# Substitutions in a minibinder against a Geothrix beta-ketoacyl synthase chain length factor

Target sequence: MEPLLPPEGGGLLELATGVPSLGFVEPLLRRRLSPLGRAMLHCAGRVAEGLGPLPSVFASRHGEVARSLPILEDLARGLPSSPTQFSMNVHNAVAGVWSIARQDPSPSISVAAGPETFGLGLLEALSLHDADPSQPVLFVYADEPLPAPFATFADREAPLHAVALLIGLPATRQLVLERKPGGAGDPAPVPQSLQALQTLHSGLPQGPWAEAGGTWRWTVE

Starting minibinder: MNEEELRIMQRRVERLRDRFIEYLESLDREAGSESRPSLRVILSRFRLFMKFLVYLMMKKNGDDRDFSVNVTGYKRGNNYYIKITIDFH

Backbone model:
Amino acid sequence: MEPLLPPEGGGLLELATGVPSLGFVEPLLRRRLSPLGRAMLHCAGRVAEGLGPLPSVFASRHGEVARSLPILEDLARGLPSSPTQFSMNVHNAVAGVWSIARQDPSPSISVAAGPETFGLGLLEALSLHDADPSQPVLFVYADEPLPAPFATFADREAPLHAVALLIGLPATRQLVLERKPGGAGDPAPVPQSLQALQTLHSGLPQGPWAEAGGTWRWTVE
Amino acid sequence: MNEEELRIMQRRVERLRDRFIEYLESLDREAGSESRPSLRVILSRFRLFMKFLVYLMMKKNGDDRDFSVNVTGYKRGNNYYIKITIDFH
């Protein structure tokens, strides 16, 4: 019998309440952002305050699926569509607004990979840092309930929340992740973002938890 | 879903797999893409896209079964090998 939720003292959850502060973003650009995107940029802006240009990773479990819906509908009806169109339409709005608002031409990667998105996004951020260790990397993750056409599709629901981290700066505590392809473990009771946040808050390990691509374990040192 | 609807879904999935391979090949031709996502991330994103697509096709055919989609692949030399598996429960 697996636990449904982590112990109360071990969980961290950032909930969007009211309108996020986006003063660094022009009003017309703000209108292009979904509630998910606003949460991401709010957290990103706070974490990157006072920093210059830096590489970034923007991750969400399901991406902005509403943006992909017209292409998905066309494909479901048998109409032709190109893979280039889907890649150009998915997850670029937030990164684009960030780049403009910060005047930051640095590399940016968008990740939407379902249950493993937080972990895979962190791995991408670590790869960017390895490519240029002289700069920190901004990692921003957000999650929200799926929109109505996909409401029954949900895998472990979570309210709207966002997390931002800087990778590659000196710290007194270090989040450590471990991924084993094909490893055994219990199904995770909560999304990876909450597993990692609980680990950071409590200092207690989380996992190993099984996902589609393998198992993940979170510790803090 | 009946046999005809399954064959239609299979053909659409195979066509999309082929176009996905074309996309991967196009990424290889772009110079200076050191910041592009790893193949692992690209495959995971495609898997998610495929899950949403299969869900819509099943819903339009009145099929409410649970399902799973797996996408695996690798590059050998200049060629990509992609497998898409759809399991209905």

The target was a beta-ketoacyl synthase chain length factor from Geothrix, possibly one domain of it. The site centered on a hydrophobic surface formed by its helical residues L72, L75, A76 and F86, flanked by F150 and F153 and by a strand running through I109 to V111.

The 89-residue binder laid its second helix across this surface, presenting F49, F52, L53, Y55 and L56. From its first helix, R12, L16, R19 and Y23 met the target between L75 and S87. Every structure and effect on binding described here was computed rather than measured.

## 1. R45→L + L48→M + M57→V

This mutant was a much poorer predicted binder than the start, which remained the reference. On the binder's second helix, R45 had hydrogen-bonded to the backbone of target V90, L48 had rested against target H62 and A112, and M57 had met target A76. Leucine cannot make that side-chain hydrogen bond, but the mutant could not be placed reliably, and no single substitution can be blamed.

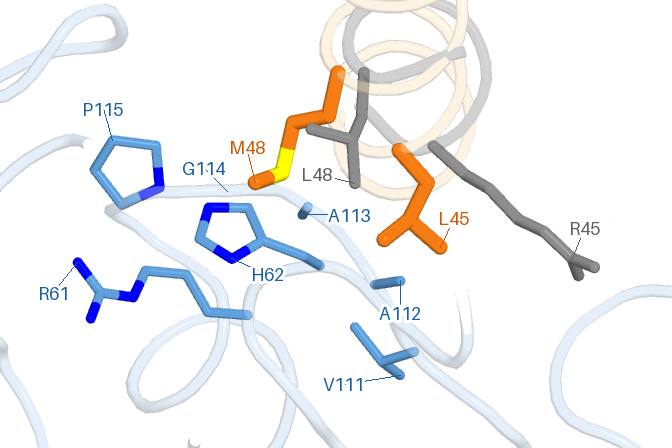
R45→L and L48→M are overlaid on the reference pose, with old side chains gray, new ones orange, and target residues including H62, V111 and A112 blue. Here and below, any dashes link polar atoms that lie close in one sampled model; the description keeps to bonds found in a majority of the models.

## 2. K60→Q

K60→Q was predicted to improve binding and was carried forward. The lysine, at the far end of the second helix, had touched target A76 while sitting near the positive charge of target R77. Glutamine kept the A76 contact without the charge, so the gain probably came from relieving repulsion.

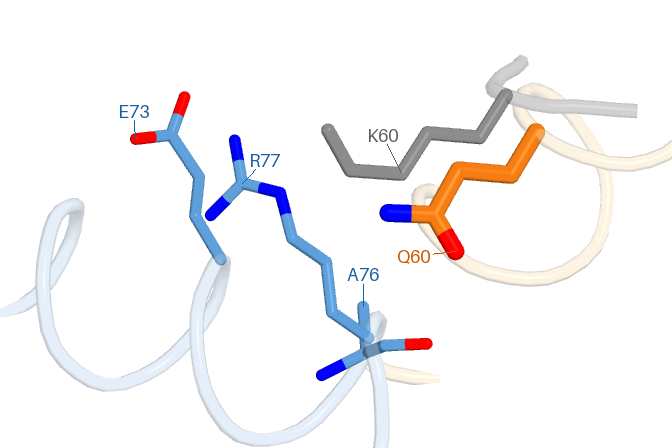
K60→Q is shown with target E73, A76 and R77.

## 3. L48→N

The result was a large predicted loss. Binder L48 had lain against the target loop residues H62 and A112, and the asparagine mutant gave no dependable model of the complex. A shorter, polar side chain plausibly covers this patch poorly and costs more to remove from water.

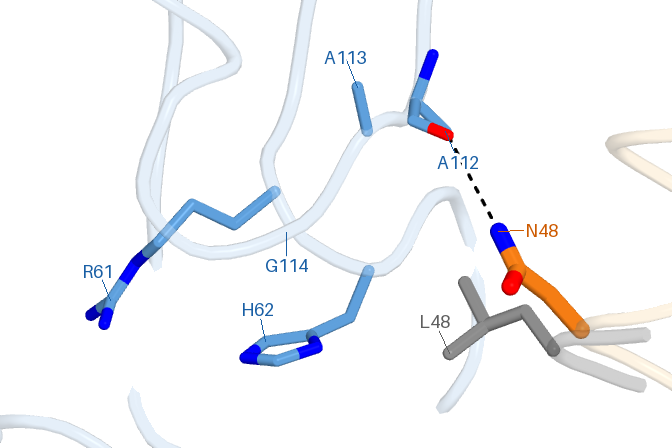
L48→N appears beside target H62, A112 and A113.

## 4. R45→H

This mutant was predicted to bind far worse than the reference. Binder R45 had hydrogen-bonded to the backbone of target N89 and V90 and leaned on target V90 and A112. Histidine is shorter and usually neutral, so it may have been unable to replace those bonds here, although its placement was too uncertain to tell.

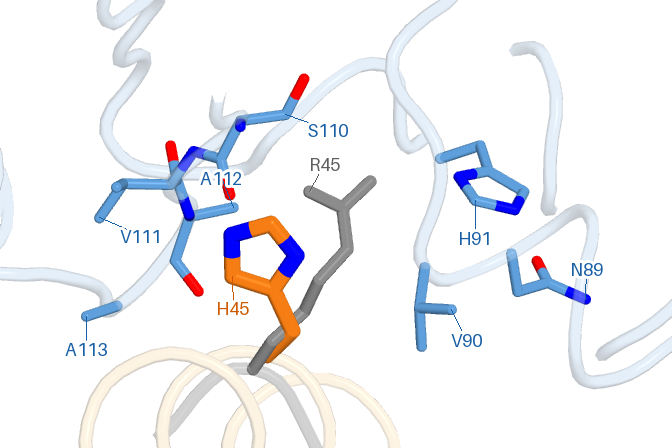
R45→H is laid onto the reference pose near target N89, V90, H91 and A112.

## 5. E22→D + K51→A + M57→H

Together, these substitutions were predicted to impair binding severely. E22, on the binder's first helix, had only grazed target P83, while K51 and M57 on the second had contacted target F153 and A76, respectively. Trimming the lysine and making position 57 more polar could each cost nonpolar contact, but no trustworthy pose emerged and the effects were not separated.

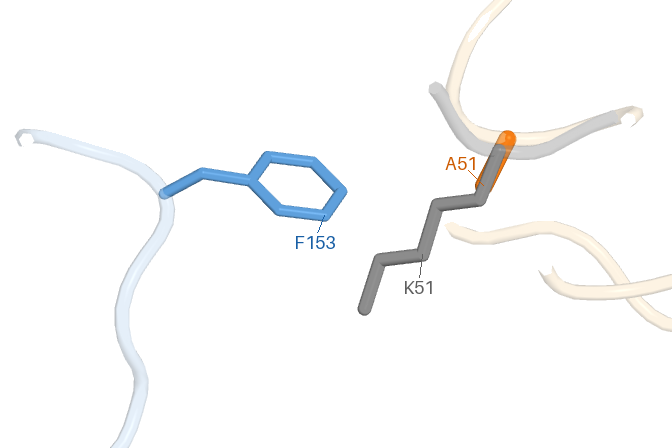
K51→A is superimposed on the reference pose next to target F153.

## 6. V41→I

Predicted binding was essentially unchanged, and the reference kept valine. Both residues contacted target V111 and E124 from the binder's second helix. Isoleucine's extra carbon found no new partner, which fits the neutral outcome.

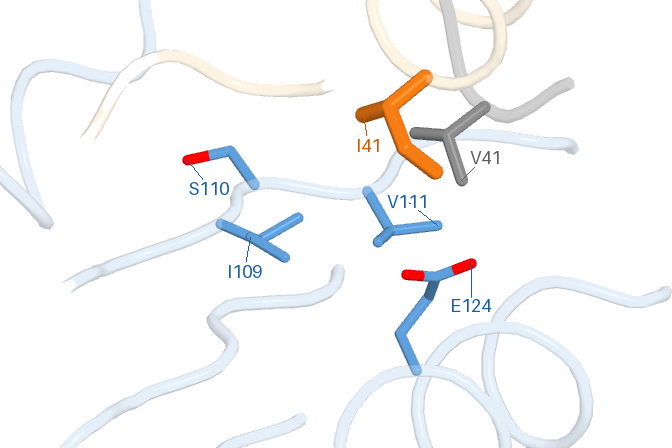
V41→I is shown with target I109, S110, V111 and E124.

## 7. S44→L

This mutant was expected to be a much stronger binder and became the reference. Serine, on the second helix, had reached only target A113, whereas leucine also reached target L120. The added hydrophobic contact plausibly outweighed losses elsewhere: binder R19 and P37 left target P83 and I109, respectively, and binder S38 lost its side-chain hydrogen bond to target E124.

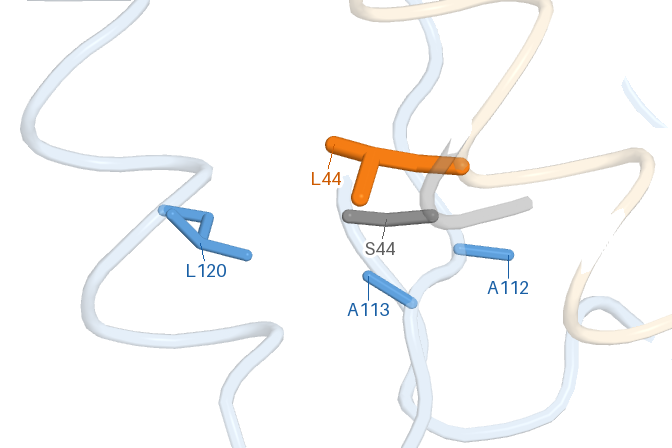
S44→L appears with target A112, A113 and L120.

## 8. R45→H

With L44 in place, R45→H again gave a large predicted loss. In this reference, binder R45 made only glancing contacts, including with target G63, M88 and S110. Histidine hydrogen-bonded to target S68 and the backbone of target H62 and G63, and touched target V65, but the binder sat in a different pose. New hydrogen bonds at one residue need not mean a better interface when the whole binder has moved.

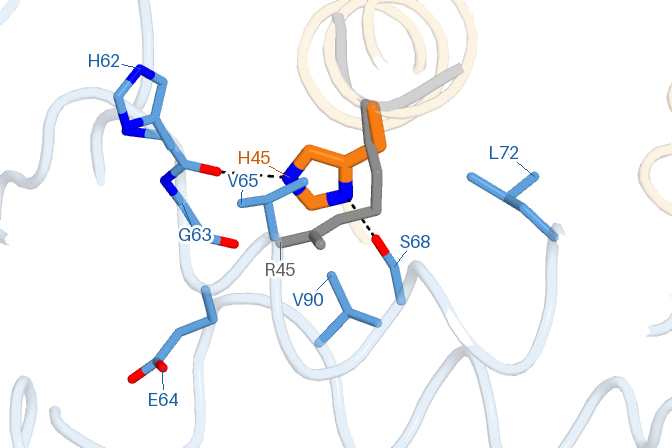
R45→H is shown near target H62, G63, V65 and S68, with the old binder laid onto the new pose.

## 9. V41→D

The mutant was predicted to bind about as well as the reference and was not kept. Binder V41 had contacted target I109 and E124; aspartate retained I109 and hydrogen-bonded to the backbone of target S110.

Elsewhere, binder Y23 traded target P83 and F86 for a hydrogen bond and contact with target H91. Binder L16 gained target F86, and binder L44 lost target L120. These gains and losses apparently cancelled.

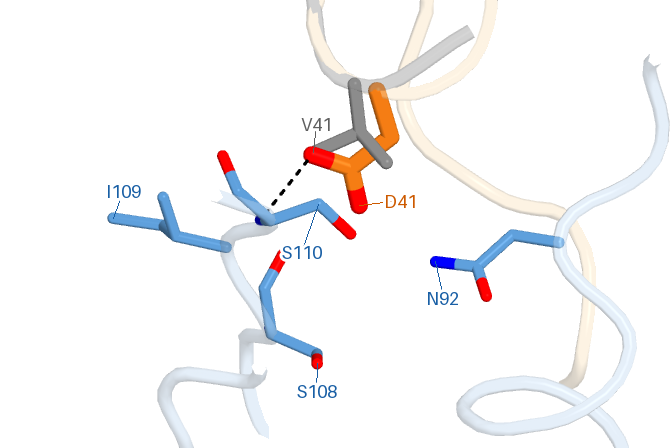
V41→D is shown beside target I109 and S110, with the old binder superimposed on the new pose.

## 10. R19→A

R19→A made a poorer predicted binder. From the first helix, arginine had lain against target S81 and F86, while alanine made no consistent contact. Neighboring interactions shifted too, with binder L16 gaining target F86 and binder F49 losing target L72. The arginine's long reach probably helped seat this helix.

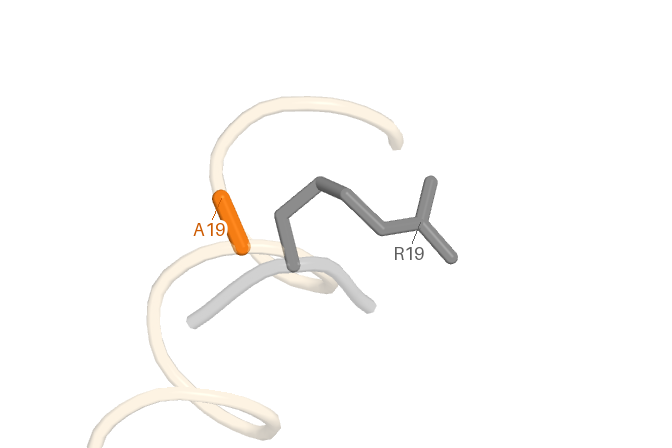
R19→A is shown with the old binder laid onto the new pose and no target residue near enough to draw.

## 11. R45→Y

Tyrosine was predicted to impair binding greatly. The mutant had no reliable docked arrangement, and the light contacts of binder R45 in the reference do not explain so large an effect. One possibility is that a large, rigid ring fits poorly where arginine could bend.

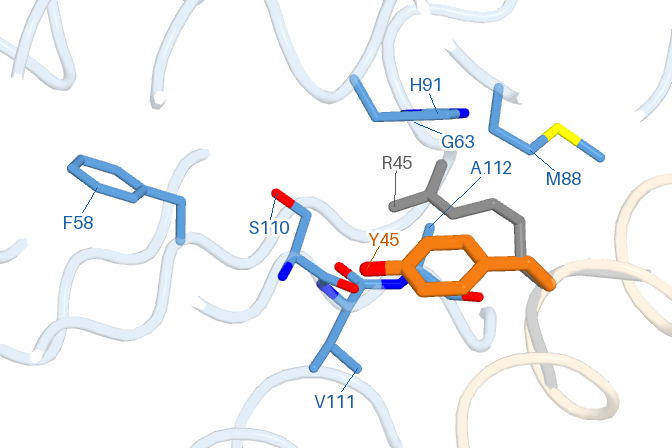
R45→Y is overlaid on the reference pose among target M88, H91, S110 and A112.

## 12. L48→W

This mutant was expected to be a far weaker binder. Tryptophan kept leucine's contact with target H62 but exchanged target A112 for A113 and G114. Binder L44 lost target L120 and binder F52 lost target L146, although binder R19, P37 and V41 gained contacts. The bulky ring may have unsettled its neighbors on the second helix. Taken with L48→N, this suggests that both size and hydrophobicity mattered here.

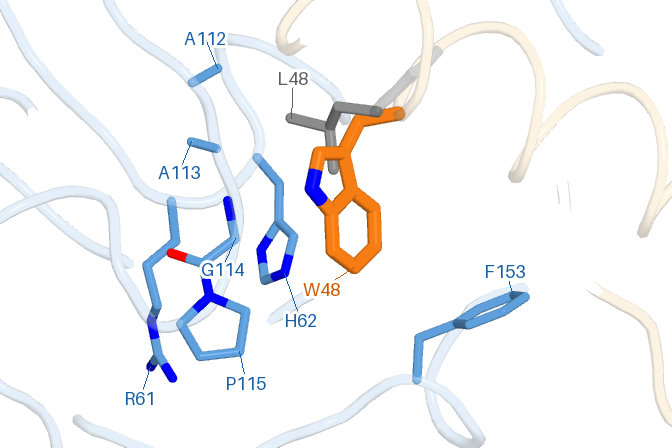
L48→W appears with target H62, A112, A113 and G114.

## 13. L16→R

A large predicted loss followed from L16→R. The leucine, on the binder's first helix, had nestled against target L75, and the mutant could not be positioned with confidence. Arginine probably brought too much length and charge to a nonpolar contact.

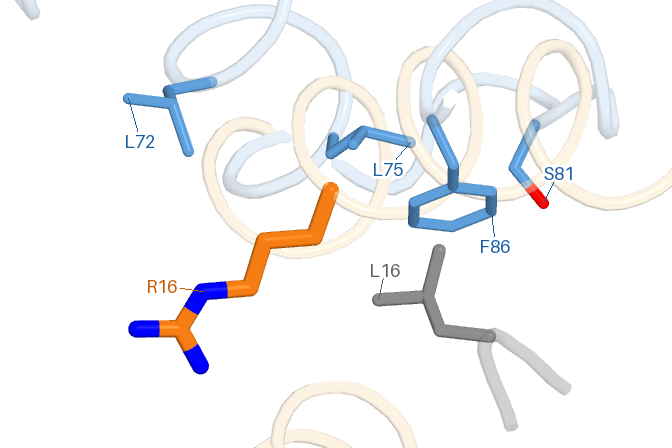
L16→R is laid onto the reference pose near target L72, L75 and F86.

## 14. L53→Q

The glutamine mutant was predicted to bind much worse. Binder L53 had covered target L75 and A76, in the hydrophobic center of the site. No dependable pose was obtained, but burying an amide without hydrogen-bond partners would be a likely penalty.

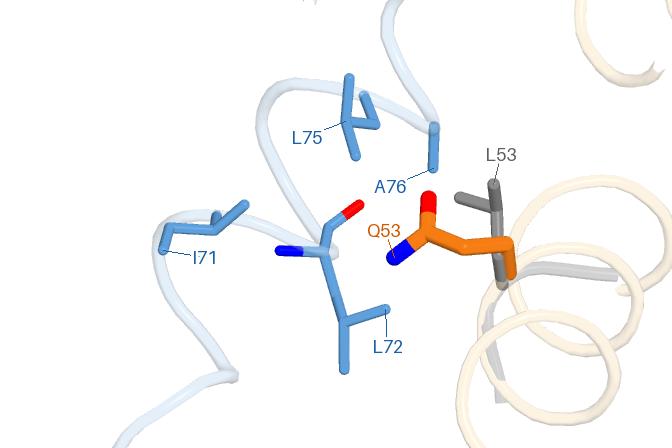
L53→Q is overlaid on the reference pose beside target I71, L72, L75 and A76.

## 15. L16→V + V41→D + R45→H

This combination was a better predicted binder, and all three substitutions entered the reference. Binder V16 kept leucine's contact with target L75 and added target F86. At position 41, contacts with target I109 and E124 gave way to a hydrogen bond to the backbone of target S110. Binder H45 settled against target H91 and N92, where arginine had only brushed the surface.

Binder Y23 also left target P83 and hydrogen-bonded to target H91, and binder R12 gained target R77. Binder L44 lost target A113 and L120, so those contacts were apparently dispensable in this arrangement.

On the same reference, V41→D alone had been neutral and R45→H alone a large predicted loss. L16→V was never tested alone, so none can take individual credit. The substitutions may have jointly favored a seating of the binder that suited histidine.

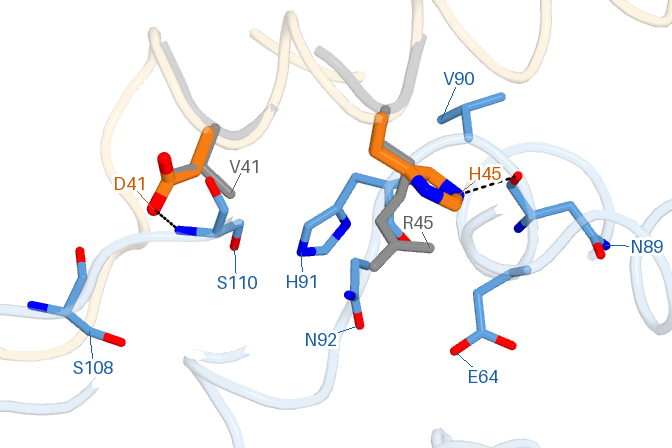
R45→H and V41→D are shown near target H91, N92 and S110, with the old binder laid onto the new pose.

## 16. F20→I

F20→I produced a much poorer predicted binder, leaving the reference unchanged. F20, on the binder's first helix, had rested against target F86. The mutant's placement was uncertain, but a smaller, branched side chain presumably could not replace the contact between two aromatic rings.

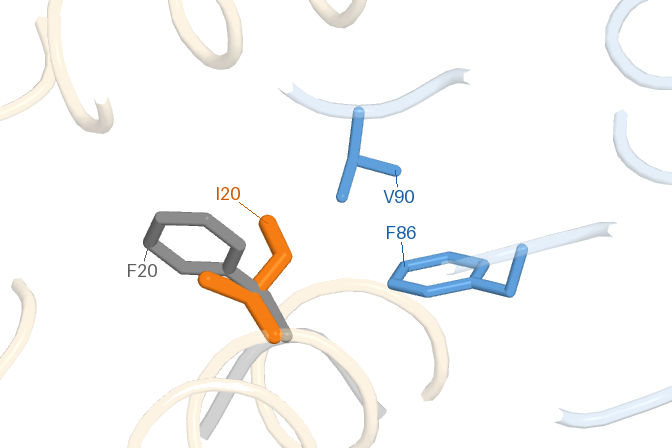
F20→I is superimposed on the reference pose beside target F86 and V90.

## The best design and what the predictions favor

The best design was mutant 15, which carried L16→V + V41→D + S44→L + R45→H + K60→Q relative to the start. It was predicted to bind far better than the start, with a confidently modelled interface.

Final sequence: MNEEELRIMQRRVERVRDRFIEYLESLDREAGSESRPSLRDILLHFRLFMKFLVYLMMKQNGDDRDFSVNVTGYKRGNNYYIKITIDFH

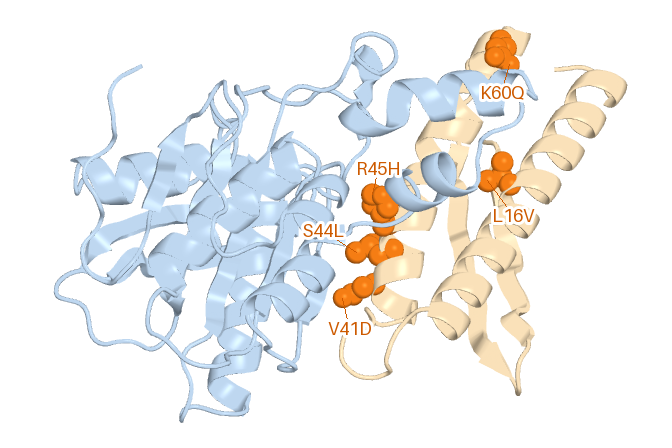
The final complex shows the target in pale blue and the binder in pale orange, with side chains that differ from the start as orange spheres.

The predictions favor a hydrophobic helix face across the middle of this site. Binder F49, L53 and L56 covered the target surface around L72, L75 and A76, while binder F52 and Y55 met target F150 and F153. Of these binder residues, only L53 was varied, so the case for the others rests on modelled contacts. Leucine was also preferred at binder positions 44 and 48, near target S110 to A112.

On the binder's first helix, the predictions favor an aliphatic residue at 16 against target L75, phenylalanine at 20 against target F86, and arginine over alanine at 19. Polar groups fit around this core: binder R12, R19 and D41 hydrogen-bonded to the target backbone, and binder Y23 to target H91. Neutral glutamine suited binder position 60 better than lysine, which sat near target R77.

The predictions argue against polar or charged side chains at binder positions 16, 48 and 53, and against a bulky ring at 48. They also argue against changing position 45 in isolation: histidine was favored there only together with V16 and D41.